Q: The target is a bacterial GIY-YIG domain-containing protein: MAHQRGIHFFVYMLRCSDGSYYVGHTDDLDTRVAQHQDGAFGGYTATRRPVVLVWSAEFASRDQAFLRERQVKRWGRAKKEALIRDDWGEIRRLGLGRDRPDRGPSNGEGPPR

The starting nanobody is: QLQLQESGPGLVKPSETLSLTCTVSGGSIKNGFLNWGWIRQPPGKGLEWIGHISHTGYTKYNPSLENRVTISVDTSKNQFSLKLSSVTAADTAVYYCARRDFQTEDFGHRGQGTLVTVSS

Backbone model:
């Protein structure tokens, strides 16, 4: 048996071919990443393939996942990269929650920044 | 809900290695907002942090134990483990595996605990 599936939510981060980061959420991570790779998701990532899944987090609550997605989307590149390498100290040094959003879309939103 | 369960021998002889495994169910250990940790409570004493590990293998250990502790993660089995070498009676405790959230940084979400006794 794989891990519990069904009503779970994921926040994820992709590194795009131009080196930018896309942050999104989904209830089916494998399917969503495949959509990005195939260009079927459209939008920002379709023109910046290949993409690489570089970070993810699973939540039992849609509200928690949504909150965390918005938090990470606001972070600048340095914070996102620190998150990828599990460097919580560096994230704190750079200031939790004070950055402007790093302009990435969530599902169906505009292009990432 | 994500659940944690400790497993391993409840009795370990002095000078040997205490070895425990934590199985994570109801969710994936591969979560970049979480670290996976071990804490213990000796009889009649408070909780003592042993260490923690990210799902990608970054570790931090309590300096008082760091020369004897190894924490490992096996993402394919959704498990993480503790090895504490050269145990003495002072290592007798209830051992808990725990989840650490990036925001709260506490180990409030943990397993039921398992008593490990160090005795001849």
């Amino acid at each position: 048996m794989a891990h519990q599936r069904g009503i779970h939510f994921f926040v994820y981060m992709l590194r795009c071919s131009d080196g930018s980061y896309y942050v999104g959420h989904t209830d089916d991570l494998d399917t969503r990443v495949a959509q990005h790779q195939d260009g079927a998701f459209g939008g920002y990532t379709a023109t910046r393939r290949p993409v690489v899944l570089v970070w993810s987090a699973e939540f039992a609550s849609r509200d928690q996942a949504f909150l965390r997605e918005r938090q990470v989307k606001r972070w600048g590149r340095a914070k996102k990269e620190a998150l990828i390498r599990d460097d919580w100290g560096e994230i704190r040094r750079l200031g939790l929650g004070r950055d402007r959003p790093d302009r990435g879309p969530s599902n169906g939103e505009g292009p990432p920044r | 809900q994500l659940q944690l369960q400790e497993s391993g021998p409840g009795l370990v002889k002095p000078s040997e290695t205490l070895s425990l495994t934590c199985t994570v169910s109801g969710g994936s250990i591969k979560n970049g907002f979480l670290n996976w940790g071990w804490i213990r409570q000796p009889p009649g004493k408070g909780l003592e942090w042993i260490g923690h590990i990210s799902h990608t293998g970054y570790t931090k250990y309590n300096p008082s134990l760091e020369n004897r502790v190894t924490i490992s993660v096996d993402t394919s089995k959704n498990q993480f483990s503790l090895k504490l070498s050269s145990v003495t009676a002072a290592d007798t405790a209830v051992y808990y595996c725990a989840r650490r959230d990036f925001q709260t940084e506490d180990f409030g979400h943990r397993g039921q605990g398992t008593l490990v006794t160090v005795s001849s």

A: All structures and binding changes here are computer predictions, not laboratory measurements.

Q: Numbering each chain sequentially, what do the binder replacements G26S and N35L do together?

A: Both lie in CDR1, where G26 has no consistent target contact and N35 rests against target W88. Predicted affinity falls sharply, and no reliable pose emerges. Position 35 may need a small polar side chain, though the two replacements cannot be judged separately.

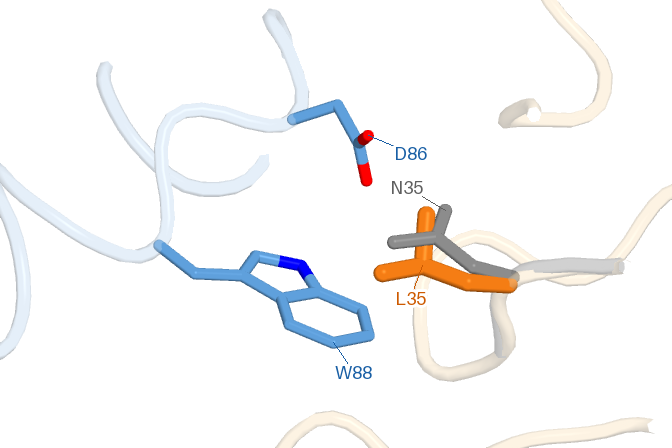
N35L is overlaid on the earlier pose near target D86 and W88, with the old side chain gray, the new one orange and target residues blue. Only one of the repeated predictions is pictured each time, with dashes for its possible hydrogen bonds; the discussion ignores those that don't recur across predictions.

Q: What about S54T in CDR2?

A: S54 lies against target D86. Predicted affinity is essentially unchanged, so the start remains the working design. Threonine still meets D86, although binder Y58 loses contact with target R85. Either small hydroxyl side chain seems acceptable.

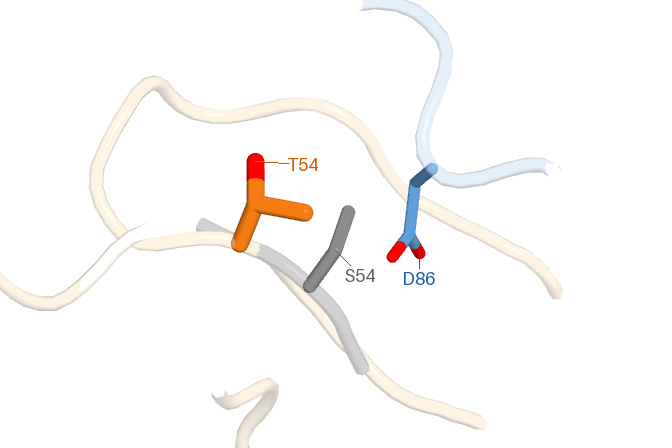
S54T is shown with target D86.

Q: How does F33Y fare?

A: F33 in CDR1 nestles among target W55, A57, F59, R68 and V72. The design badly underperforms in silico and has no dependable pose. Tyrosine adds only a hydroxyl, but burying that polar group in a largely hydrophobic pocket is probably costly.

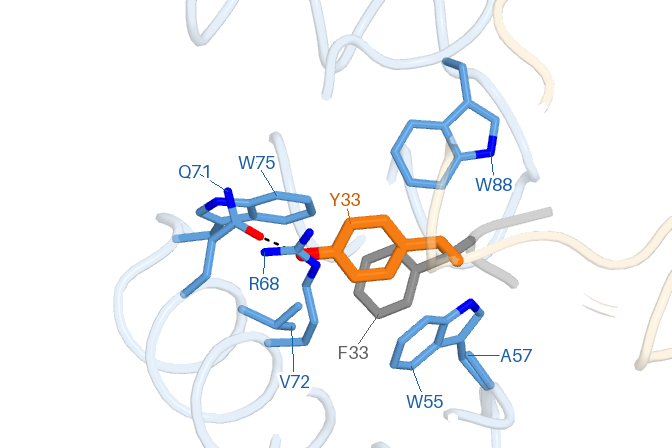
F33Y is shown among target W55, A57, R68, Q71, V72, W75 and W88.

Q: And N35Y on its own?

A: This swaps the asparagine beside target W88 for an aromatic residue, and it is predicted to weaken binding greatly. The binder's placement becomes uncertain. As with leucine, a larger, more hydrophobic side chain may fit poorly where the small amide sits.

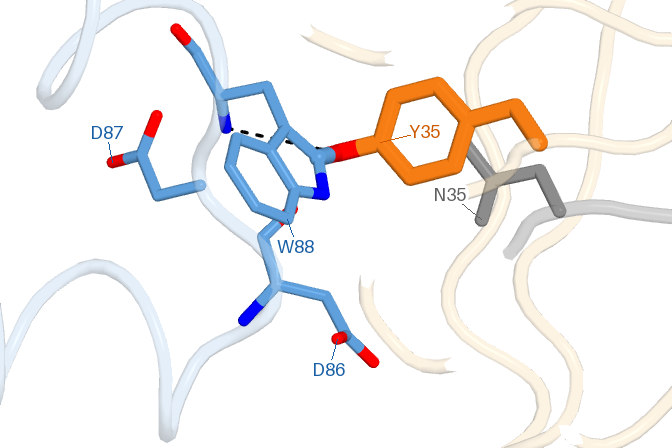
N35Y appears with target D86, D87 and W88.

Q: What happens when L34V is paired with F102I?

A: L34 in CDR1 only grazes target W88, while F102 in CDR3 contacts target W75, W88, I91 and L96. Predicted affinity falls, with no trustworthy pose. Isoleucine may cover that hydrophobic patch less well than a flat ring, but the valine could also be responsible.

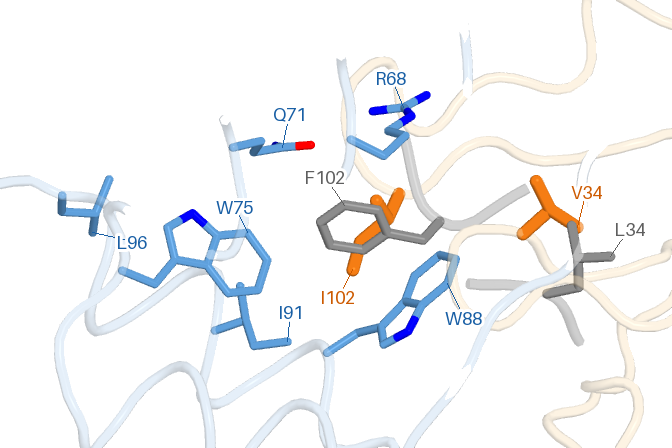
F102I and L34V are shown with target R68, Q71, W75, W88, I91 and L96.

Q: What does G32A do?

A: G32 in CDR1 forms a main-chain hydrogen bond with the backbone of target S56. Predicted affinity falls steeply, and the binder cannot be placed with confidence. Such a close backbone approach may leave no room for a methyl group, or require a bend that suits glycine.

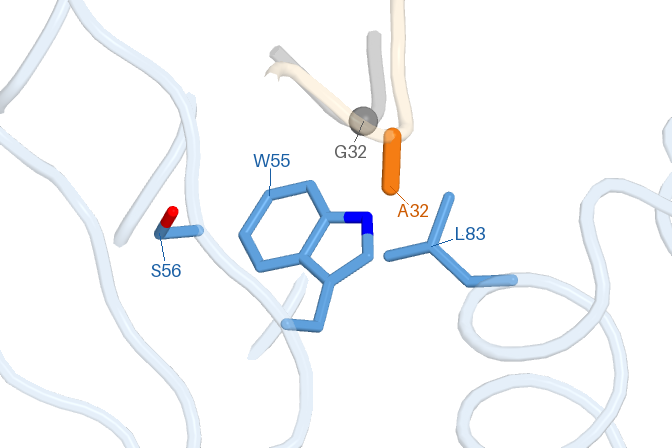
G32A is overlaid on the earlier pose beside target W55, S56 and L83.

Q: How about R100I in CDR3?

A: R100 lies against target W88. This design underperforms by a wide margin in silico and lacks a credible pose. Arginine's long chain and flat, charged tip can lie along a tryptophan ring, which short, branched isoleucine probably cannot imitate.

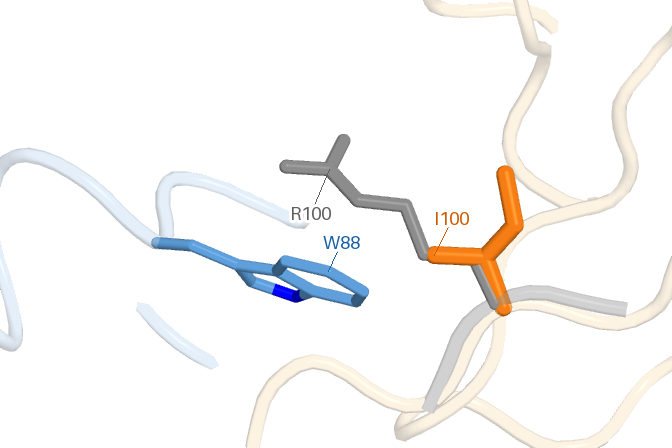
R100I is overlaid on the earlier pose next to target W88.

Q: What comes of G26T together with H55Y?

A: Neither G26 in CDR1 nor H55 in CDR2 touches the target consistently. Predicted affinity rises sharply, and this becomes the working design. Binder Y55 hydrogen-bonds to both the backbone and side chain of target S56, while T26 has no steady partner and binder F102 loses contact with target I91. Tyrosine's longer reach is the likelier explanation, although neither replacement is assessed alone.

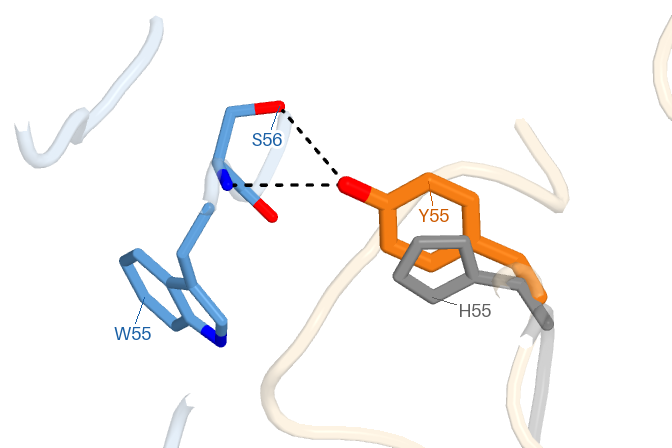
H55Y is shown with target W55 and S56.

Q: With those two carried forward, what does S28R do?

A: In the working design, S28 in CDR1 touches and hydrogen-bonds to target E58. Predicted affinity holds about level, so serine stays. Arginine makes a salt bridge with E58 and binder F102 regains target I91, but binder Y55 loses its bond to the side chain of target S56. The gains and losses may cancel.

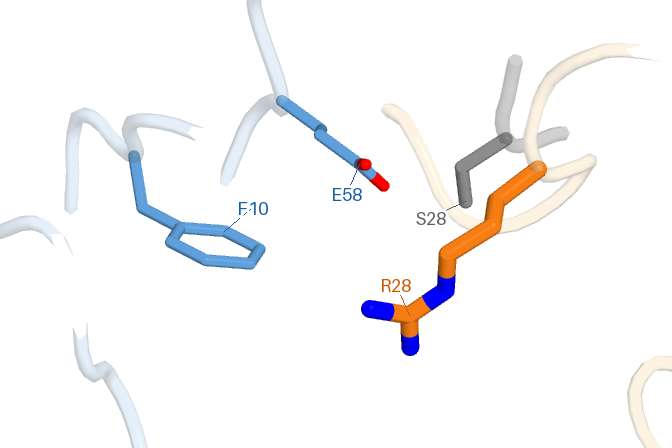
S28R appears with target F10 and E58.

Q: And N35R combined with Y58W?

A: N35 now hydrogen-bonds to target D86 besides touching W88, and Y58 in CDR2 rests on target R85 and D86. The pair is predicted to weaken binding substantially. R35 keeps the W88 contact and forms a salt bridge with D86, which the new tryptophan only brushes. Binder K30 gains a salt bridge to target E58, and binder F102 reaches target I91. However, binder S28 and N31 lose their hydrogen bonds to E58, as does binder Q103 to target R68. The added bulk of either replacement may disturb the fit more than the salt bridges repay.

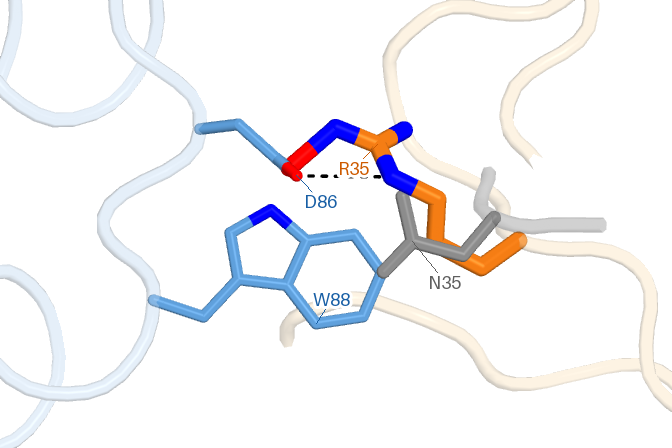
N35R is shown with target D86 and W88.

Q: What about S28I with L34G?

A: S28 hydrogen-bonds to target E58, and L34 lightly touches target W88. Predicted affinity falls far below that of the working design, with no reliable pose. Isoleucine's side chain cannot make that bond, and glycine may loosen CDR1, so either could contribute.

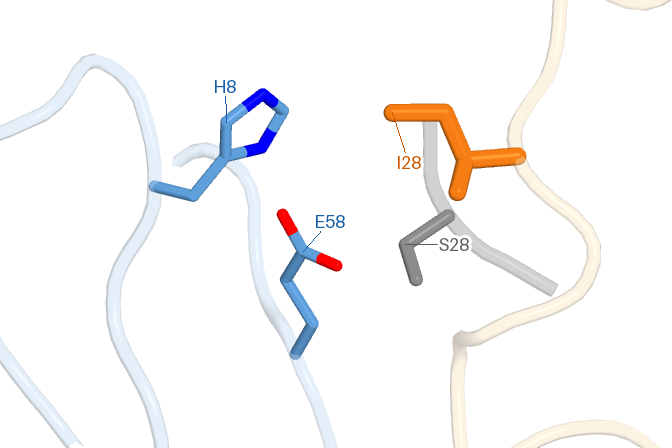
S28I appears beside target H8 and E58.

Q: How does T104D in CDR3 turn out?

A: T104 has no regular partner on the target. The design strongly outperforms in silico and becomes the working design. D104 itself only skims target R92, but binder F102 regains target I91 and adds a backbone hydrogen bond to R92, while binder Q103 moves its hydrogen bond from target R68 to Q71. A negative charge near R92 may help seat the loop, though so slight a direct contact does not fully explain the gain.

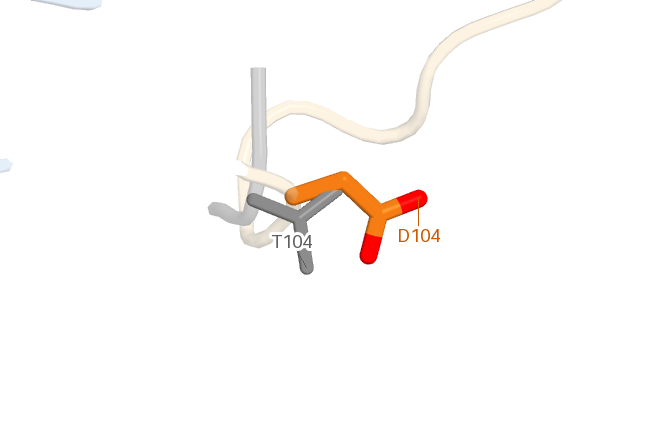
T104D is shown with the old binder overlaid on the new pose and no target residue close enough to draw.

Q: On that background, what does F33W do?

A: F33 fills the pocket of target W55, A57, F59, R68 and V72, here also reaching L83. Tryptophan is predicted to weaken binding severely. It gains target Q71 but loses A57 and L83. Binder S28 and K30 let go of target E58, although binder S54 picks up target D86. The larger ring probably sits less deeply and displaces CDR1.

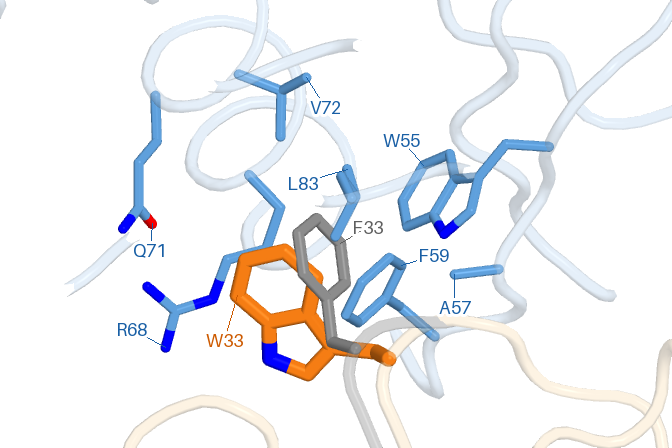
F33W is shown among target W55, A57, F59, R68, Q71, V72 and L83.

Q: And D101Q?

A: D101 in CDR3 forms a salt bridge with target R68. Predicted affinity falls a long way. The pose shifts, leaving glutamine in faint contact with target R68 and W88. Binder F33 loses target L83, and binder Q103 loses its bond to target Q71. The salt bridge likely anchors the loop, and relieving a close approach between the positive charges of binder R100 and target R92 does not compensate.

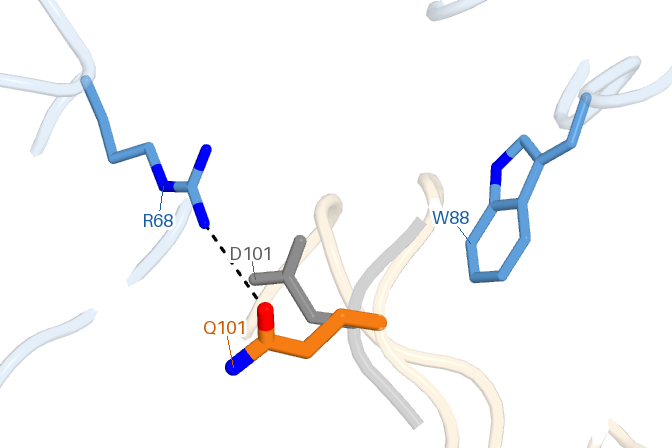
D101Q appears with target R68 and W88.

Q: What is the effect of G32S?

A: The backbone of G32 hydrogen-bonds to target W55 and S56 in the working design. In silico, the serine design underperforms heavily and finds no convincing pose. Together with the alanine result, this suggests that even a small side chain is too much here.

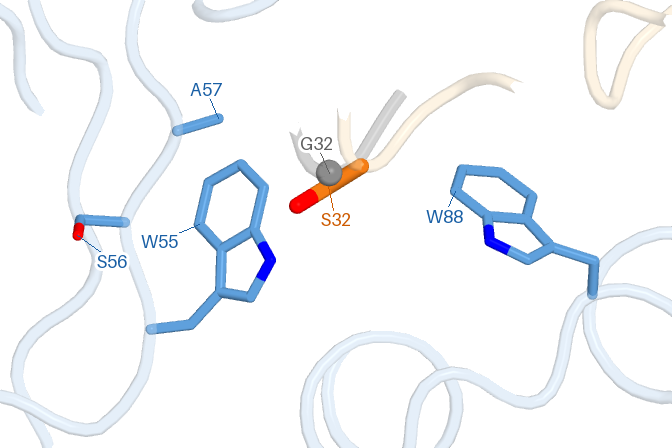
G32S is shown with target W55, S56, A57 and W88.

Q: How does N31S fare?

A: N31 in CDR1 sits against target A57 and hydrogen-bonds to the backbone of target E58. The replacement is predicted to weaken binding greatly, and the pose is unresolved. Serine is also polar, but may be too short to make the same contacts.

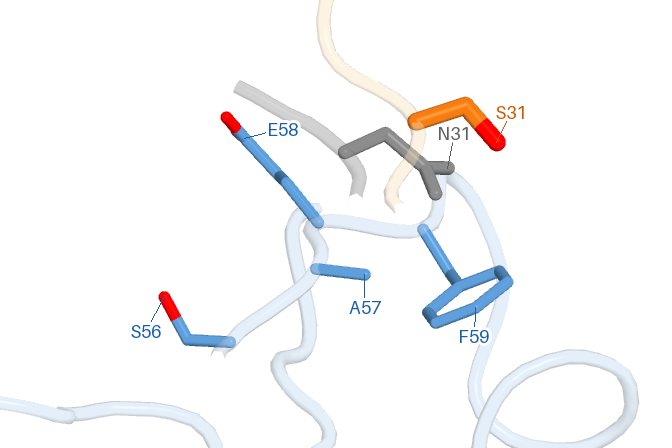
N31S appears with target S56, A57, E58 and F59.

Q: Which design is best overall?

A: The one carrying G26T, H55Y and T104D far outperforms the start in silico and has a confidently predicted interface: QLQLQESGPGLVKPSETLSLTCTVSTGSIKNGFLNWGWIRQPPGKGLEWIGHISYTGYTKYNPSLENRVTISVDTSKNQFSLKLSSVTAADTAVYYCARRDFQDEDFGHRGQGTLVTVSS

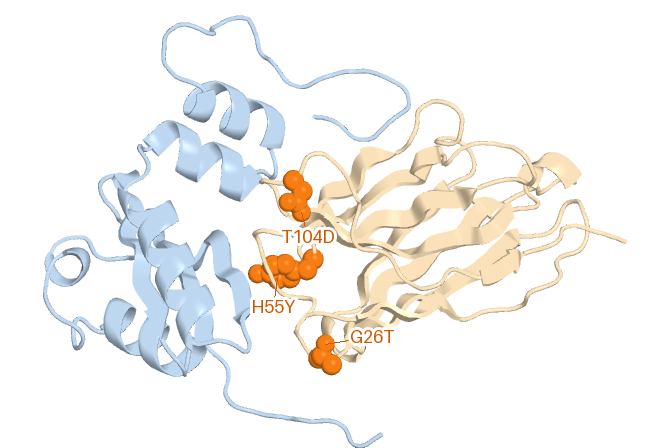
The whole final complex shows the target in pale blue and the binder in pale orange, with the side chains of G26T, H55Y and T104D as orange spheres.

Q: What does this target want from a binder?

A: The predictions favor a CDR1 that runs closely along the target strand from W55 to F59. That means asparagine at binder position 31, glycine at 32, phenylalanine at 33 for the hydrophobic pocket, and serine or arginine at 28 to meet target E58. Asparagine at 35 suits target D86 and W88.

In CDR2, they favor tyrosine at 55 reaching target S56, though it appears only alongside G26T, and accept serine or threonine at 54. In CDR3, they favor arginine at 100 against target W88, aspartate at 101 paired with target R68, aspartate at 104 near target R92, and probably phenylalanine at 102 over target W75, W88 and I91.

They argue against shortening binder residue 31, adding a side chain at 32, enlarging 33 or 35, or swapping the charged residues at 100 and 101 for neutral ones. The predicted gains come from keeping that core intact and changing positions that previously had no steady target contact.